This nanobody started out lying across strands and helices of its target, an endonuclease domain-containing protein from Asticcacaulis machinosus (possibly just one domain of it). All structures and binding effects described here were computed, not measured.

Target sequence: MTNDMRCAAKALRADMSLPEMLVWTRLKQRIIGRPVFRRQYPIGPYVADFYCSRARLVIEIDGMAHDIGDRPERDIIRDKWLRDKGLEVYRIQATDVLANPVEVVEGIIVVTLNRLKLFTP

Starting nanobody: DVQLVESGGGLVQPGGSLRLSCAASESTFSNYYMAWYRQGPGEQRELVAVISSSGETIYADSVKGRFTISRDNAKNMVYLLMSNLRPEDTAVYYCNRPGGRPWGQGTQVTVSS

Here is the predicted structure of the unmutated complex.
Amino acid sequence: MTNDMRCAAKALRADMSLPEMLVWTRLKQRIIGRPVFRRQYPIGPYVADFYCSRARLVIEIDGMAHDIGDRPERDIIRDKWLRDKGLEVYRIQATDVLANPVEVVEGIIVVTLNRLKLFTP
Amino acid sequence: DVQLVESGGGLVQPGGSLRLSCAASESTFSNYYMAWYRQGPGEQRELVAVISSSGETIYADSVKGRFTISRDNAKNMVYLLMSNLRPEDTAVYYCNRPGGRPWGQGTQVTVSS
């Protein structure tokens, strides 16, 4: 039932961190020439923070303690799975978002637009 | 504590070459996109080149065909090989993650005859 899927998507959106919110509020704007992004997008066994299907680009915002503990091994497995499906992973530190979300979003747009050129003759 | 140290700048004649280096202290460096930026006198800092974690590269139109960005993940290094340098390439060059902070000291490249 579509209501169950809408409830699941709404619950995922409600679990959005501040860095994710700062990026999304800027990415969701419909500006001519800007690629379309989805947020909290399910891809196989994973949920991408943001995703642009035309650019085959997954965007991941890492927490401030990302590099501590066993998280790098899980990221390696996840990133390999995504790349095996033909997707690129653009990983962003949450602290960069908190310091300057405007510049981070501009970087996302630049990366995404250049990847679109790879797929557009 | 992330530290980025740029080096390799200098004074060079038009048509010359330089290789810039960026040393990163962070052990997870290989997981992130890295970029070179430059800032000329009185100008805004501008993006010059980007390299993905997997080695894919993107260049500003003004440097395409003349500059090559590369990385050595084992050494936590990013490089910018600059060829056929022009006076308008004169700037302080910085490396960082796209949108990252803080900025390092940068390395000065001066192209003059």

Residues are numbered sequentially along each chain, not by an antibody scheme. In CDR1, Y32 and Y33 rested on the target's strand from E88 to Q93. In CDR2, S53, E56 and I58 reached the target's helical residues R83, R115 and N114, respectively, while R97 in CDR3 held its Q93 and D96. Each candidate was compared with the parent sequence, the best design up to that point.

## Candidate 1: Y33E, S54T, R101K

Y33 hydrogen-bonded to the target's E88 and packed against E88, Y90 and V111, whereas S54 (CDR2) and R101 (CDR3) only grazed the surface. Under these mutations, the interface was predicted to become far weaker. No reliable pose emerged. A glutamate beside the target's E88 may have been repelled, though the mutations were not tested separately.

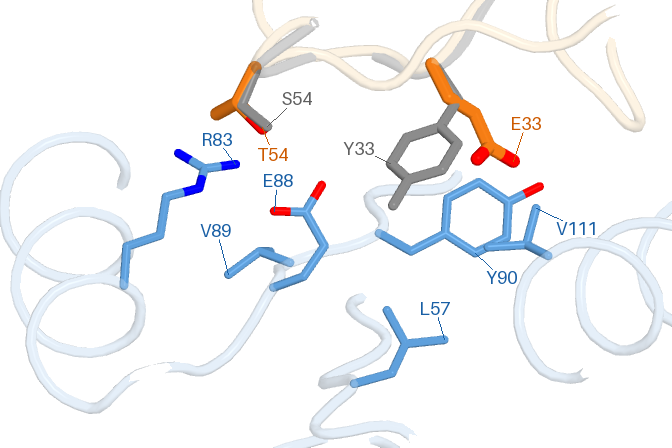
Y33E and S54T overlaid on the parent's pose near target E88, Y90 and R83, with old side chains gray, new ones orange and target residues blue. The close-ups each come from a single predicted structure, whose polar contacts are dashed; the text follows the consensus of the predictions, so the two can differ.

## Candidate 2: Y33F, S53D, R97L

Y33 and S53 hydrogen-bonded to the target's E88 and R83, respectively, and R97 formed a salt bridge with its D96. This binder was predicted to underperform the parent badly. Its placement was uncertain, perhaps because phenylalanine lacks tyrosine's hydroxyl and leucine cannot pair with an acid.

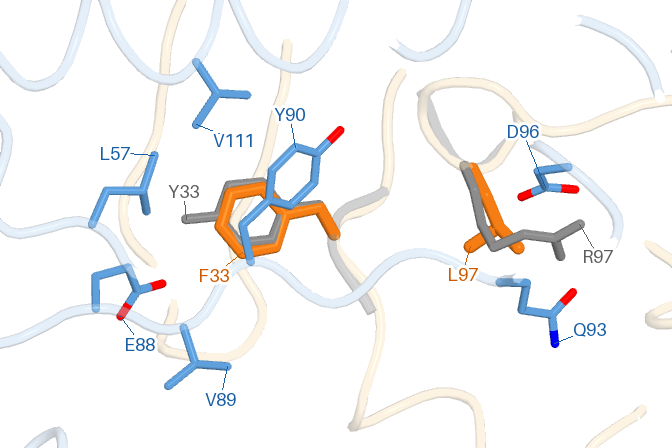
Y33F and R97L overlaid on the parent's pose near target E88, Y90 and D96.

## Candidate 3: S54Y, E56W

S54 brushed the target's R83 and E88. E56 formed a salt bridge with the target's R115 but also sat near the like-charged E88. The predicted consequence was roughly preserved binding. Y54 packed against the target's D79 and R83, and W56 against N114, R115 and L118, while S53 lost its hydrogen bond. New packing plausibly offset the lost polar contacts. The parent was kept.

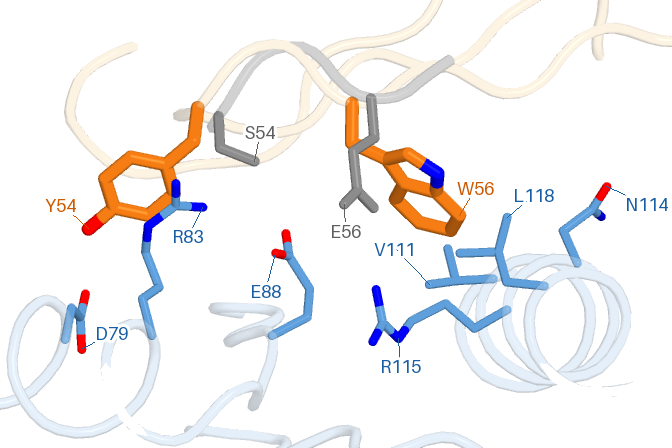
S54Y and E56W near target D79, R83, N114, R115 and L118.

## Candidate 4: Y33N, G99L

Y33 lay against the target's Y90 and V111, and G99 in CDR3 skimmed its D96, E103 and V104. Following these mutations, the modelled complex was far less stable. It had no dependable pose. Leucine may have crowded a spot suited to glycine, with the lost ring adding to the cost.

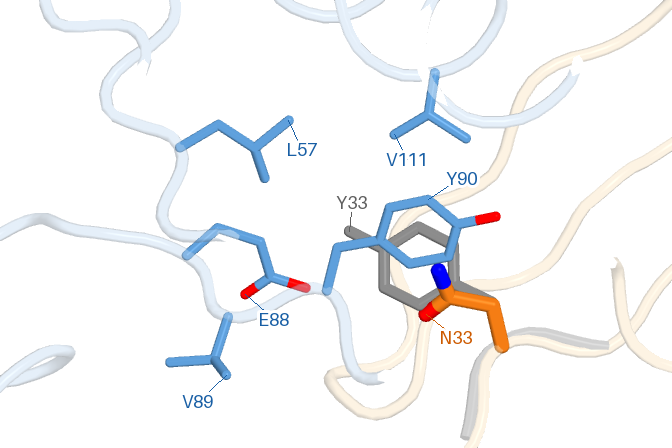
Y33N overlaid on the parent's pose near target E88, Y90 and V111.

## Candidate 5: T28V, Y32N, R101T

T28 in CDR1 had no steady contact and R101 only faint ones, but Y32 hydrogen-bonded to the target's D62 and packed along R91, I92 and Q93. In the predictions, this set seemed to hurt binding greatly. The binder could not be placed reliably. Asparagine was probably too short to replace Y32's reach and broad ring.

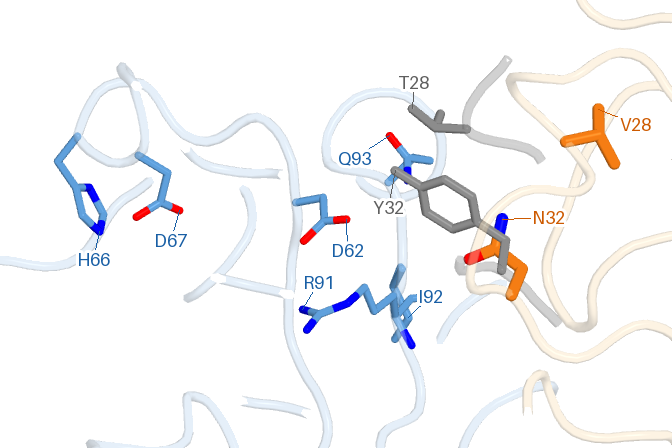
Y32N and T28V with target D62, R91, I92 and Q93.

## Candidate 6: Y33R, P98F

Both Y33 and, more lightly, P98 in CDR3 touched the target's Y90. This variant was predicted to be a far weaker binder than the parent. No clear pose was found. Arginine might have suited the target's E88, but two bulky newcomers around Y90 may not have fitted.

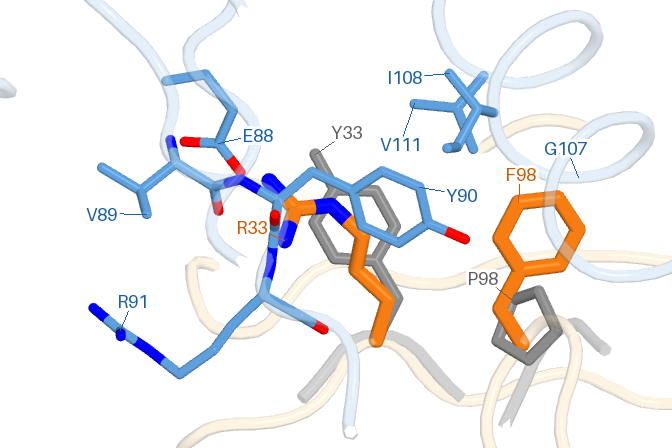
Y33R and P98F overlaid on the parent's pose near target E88, Y90 and V111.

## Candidate 7: Y33F, R97H, G99D

Y33 bonded to the target's E88 and R97 to its Q93 and D96, while G99 lay near its D96 and E103. With these mutations, the computed interface became much weaker. The pose was unresolved. Trading arginine for a mostly neutral histidine while adding an aspartate probably suited this acidic patch poorly.

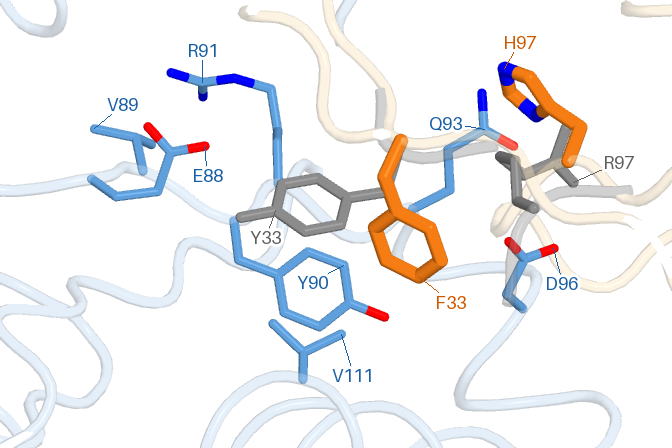
Y33F and R97H overlaid on the parent's pose near target E88, Q93 and D96.

## Candidate 8: S54K, G99Y

S54 made only glancing contact with the target's R83 and E88, as did G99 with its D96, E103 and V104. The candidate was predicted to fall far short of the parent. It found no settled position. Light contact need not mean spare room: tyrosine may have clashed, or lysine may have been repelled by the target's R83.

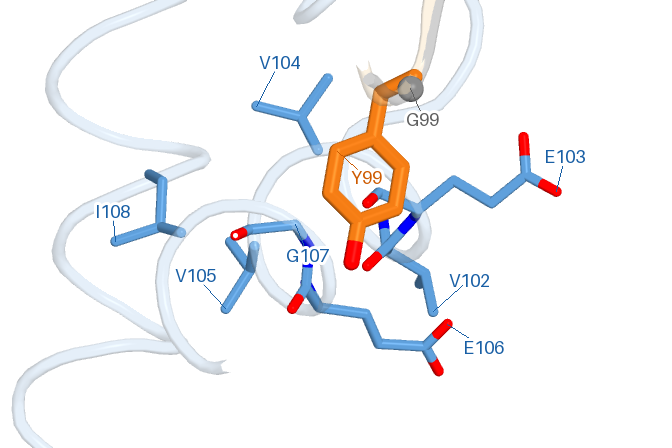
G99Y overlaid on the parent's pose near target E103, V104 and G107.

## Candidate 9: Y33I, S54D

Y33 hydrogen-bonded to the target's E88, which S54 also grazed. The expected consequence was greatly weakened binding. No trustworthy pose resulted. Isoleucine's side chain cannot hydrogen-bond, and aspartate may have brought unwelcome negative charge toward that glutamate.

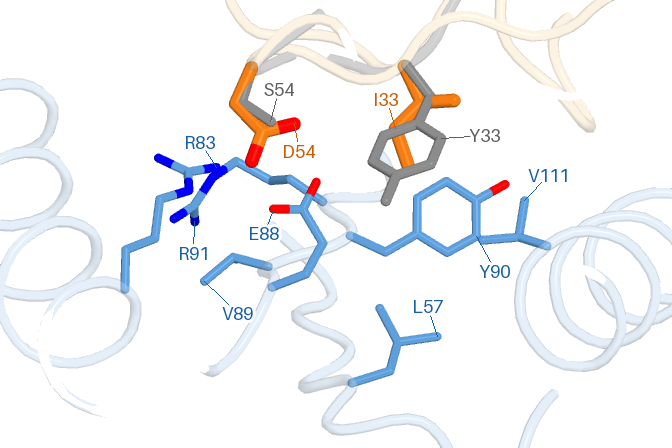
Y33I and S54D overlaid on the parent's pose near target R83, E88 and Y90.

## Candidate 10: Y32H, Y33R, R97L

Together, Y32, Y33 and R97 covered the target's central strand and reached its D62 and D96. After these mutations, the complex was predicted to be much less stable. Its geometry was uncertain, and with so many anchors changed, none could be singled out.

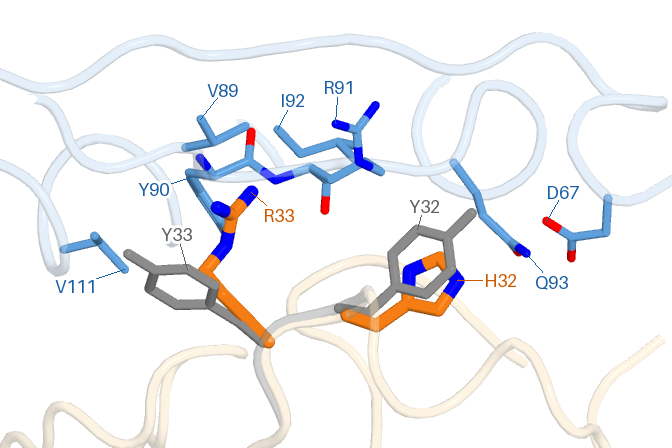
Y32H and Y33R overlaid on the parent's pose near target Y90, R91 and Q93.

## Candidate 11: E56D, G100T

E56 paired with the target's R115, and G100 in CDR3 brushed its D96. Computationally, the pair seemed to hurt binding severely. No convincing pose remained. Because candidate 3 had tolerated losing the salt bridge, a threonine restricting the glycine's backbone was a reasonable but unproven suspect.

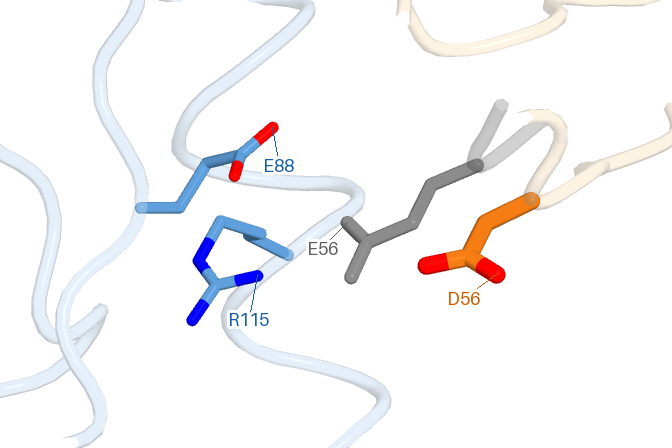
E56D with target E88 and R115.

## Candidate 12: S54G, R101Q

S54 lay loosely by the target's R83 and E88, and R101 by its D96, A99, N100 and E103. This variant was predicted to be a stronger binder than the parent. G54 made no steady contact, while Q101 gained a backbone hydrogen bond with the target's D96 and packed against A99. Closer seating of CDR3 or extra freedom in CDR2 could have helped. This became the parent sequence.

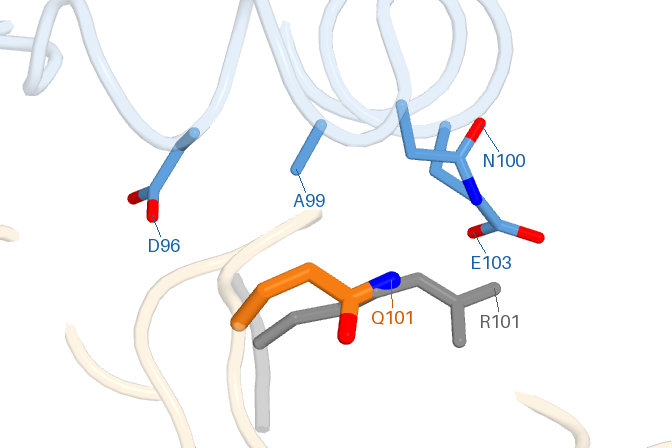
R101Q near target D96, A99, N100 and E103.

## Candidate 13: Y33N, S52T, R97Y

Y33 bonded to the target's E88, S52 in CDR2 grazed it, and R97 paired with the target's D96. Under these mutations, a far weaker interface was predicted. The pose was unreliable. As in every earlier replacement of R97, losing the salt bridge was a likely contributor.

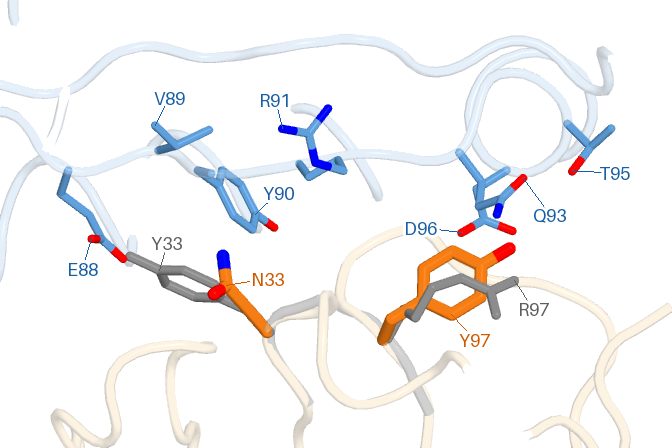
Y33N and R97Y overlaid on the parent's pose near target E88, Y90 and D96.

## Candidate 14: Y32D, G100S

In this parent, Y32 hydrogen-bonded to the target's D62 and Q93 and packed along the strand, while G100 sat near its D96. The modelled binder underperformed the parent by a wide margin. It lacked a clear pose. Aspartate gave up the ring and may have been repelled by the target's D62.

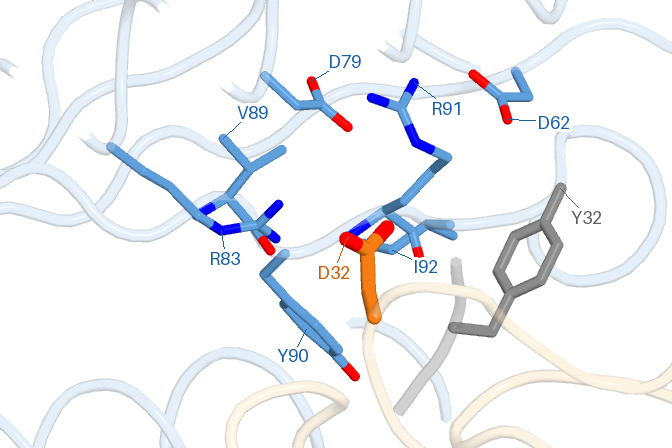
Y32D overlaid on the parent's pose near target D62, R91 and I92.

## Candidate 15: Y33N, I58V

Y33 packed against the target's E88, Y90 and V111, and I58 against its N114. The predicted consequence was sharply weakened binding. No firm placement emerged. Shrinking both side chains may have left too little contact with that helix.

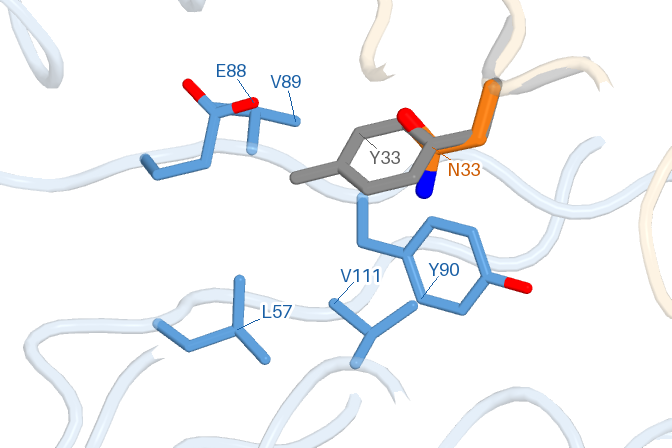
Y33N overlaid on the parent's pose near target E88, Y90 and V111.

## Candidate 16: Y32D, G99L

Y32 spanned the target's D62 and R91 to Q93, while G99 skimmed its E103 and V104. Following these mutations, the computed complex was far less stable. The pose was again doubtful. Both mutations had appeared in earlier losses, and either the missing ring or the added bulk could have been responsible.

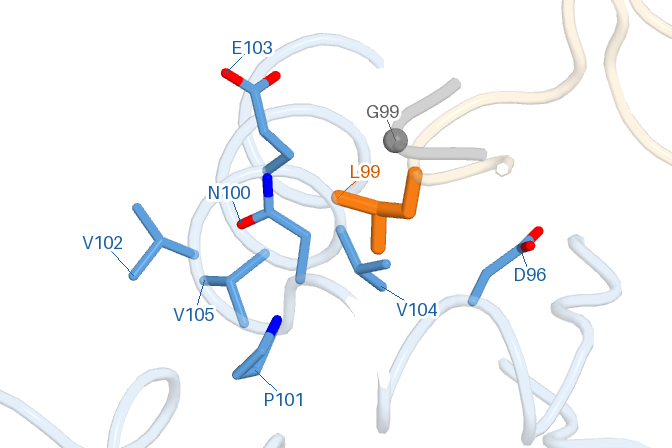
G99L overlaid on the parent's pose near target D96, E103 and V104.

## Candidate 17: N31L, I58Y

N31 in CDR1 scarcely reached the target's R91, and I58 packed against its N114. In the predictions, these mutations seemed to help binding. L31 packed against the target's D75 and I76, and Y58 kept the contact with N114. T28 now met the target's P72 and R97 regained its hydrogen bond to Q93, although Y33 lost hold of the target's E88 and Q101 of its A99. Leucine's nonpolar contact with the helix may have helped, but it was not tested alone. Both mutations were carried forward.

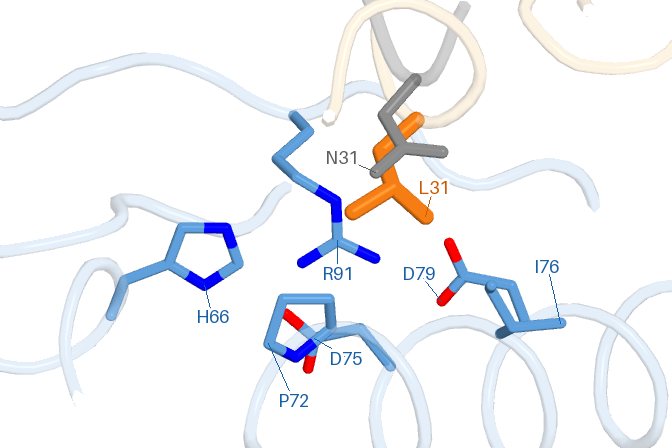
N31L near target P72, D75, I76 and R91.

## Candidate 18: Y33N, T57A, Q101R

By now Y33 only packed against the target's Y90 and V111. T57 in CDR2 had no steady contact, and Q101 had its backbone hydrogen bond with the target's D96. This variant was predicted to bind more strongly than the parent.

The pose shifted. N33 still touched the target's Y90, A57 made no steady contact, and the restored R101 hydrogen-bonded to the target's N100 and formed a salt bridge with E103. L31, L47 and V50 gained packing on the target's P72, V110 and V111, respectively, while P98 let go of Y90. Y33N had appeared only in losing candidates before, so its acceptance probably depended on the accompanying residues, perhaps including the larger Y58. All three mutations were kept.

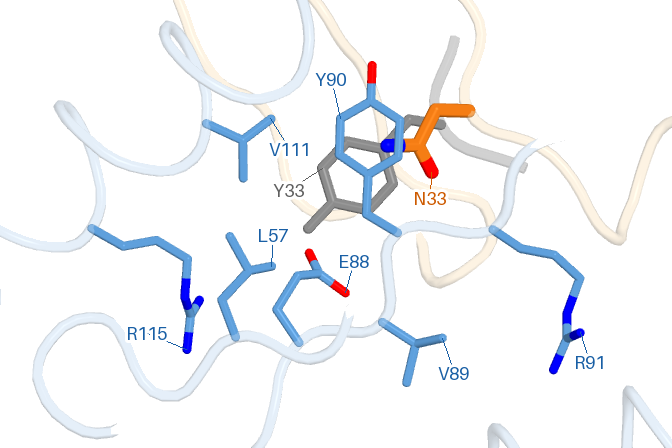
Y33N near target E88, Y90 and V111.

## What the target wants

Candidate 18 was the best design overall, with a confidently modelled interface and predicted binding far better than the start's. It carried N31L, Y33N, S54G, T57A and I58Y.

Final nanobody: DVQLVESGGGLVQPGGSLRLSCAASESTFSLYNMAWYRQGPGEQRELVAVISSGGEAYYADSVKGRFTISRDNAKNMVYLLMSNLRPEDTAVYYCNRPGGRPWGQGTQVTVSS

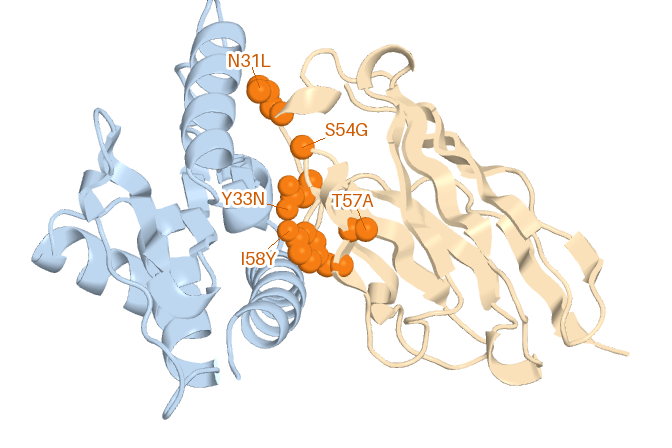
The final complex, with the target pale blue, the binder pale orange and side chains that differ from the start as orange spheres.

The predictions favored a tyrosine at binder position 32, covering the target's R91 to Q93 and bonding to D62, and arginines at 97 and 101, pairing with its D96 and E103. They favored nonpolar L31 against the target's P72 and I76, and nonpolar L47 and V50 against its V110 and V111. Y58 ended up packing along the target's V111, N114 and R115 and hydrogen-bonding to E88 and R115. Small polar S52 and S53 served the target's E88 and R83, and D61 paired with its K117.

The predictions disfavored candidates that replaced the binder's Y32, R97, G99 or G100, though these were always changed alongside other residues. They also argued against new acids near the target's D62, E88 or D96. Position 33 depended on context: asparagine was accepted only once L31 and Y58 were present, and in a shifted pose.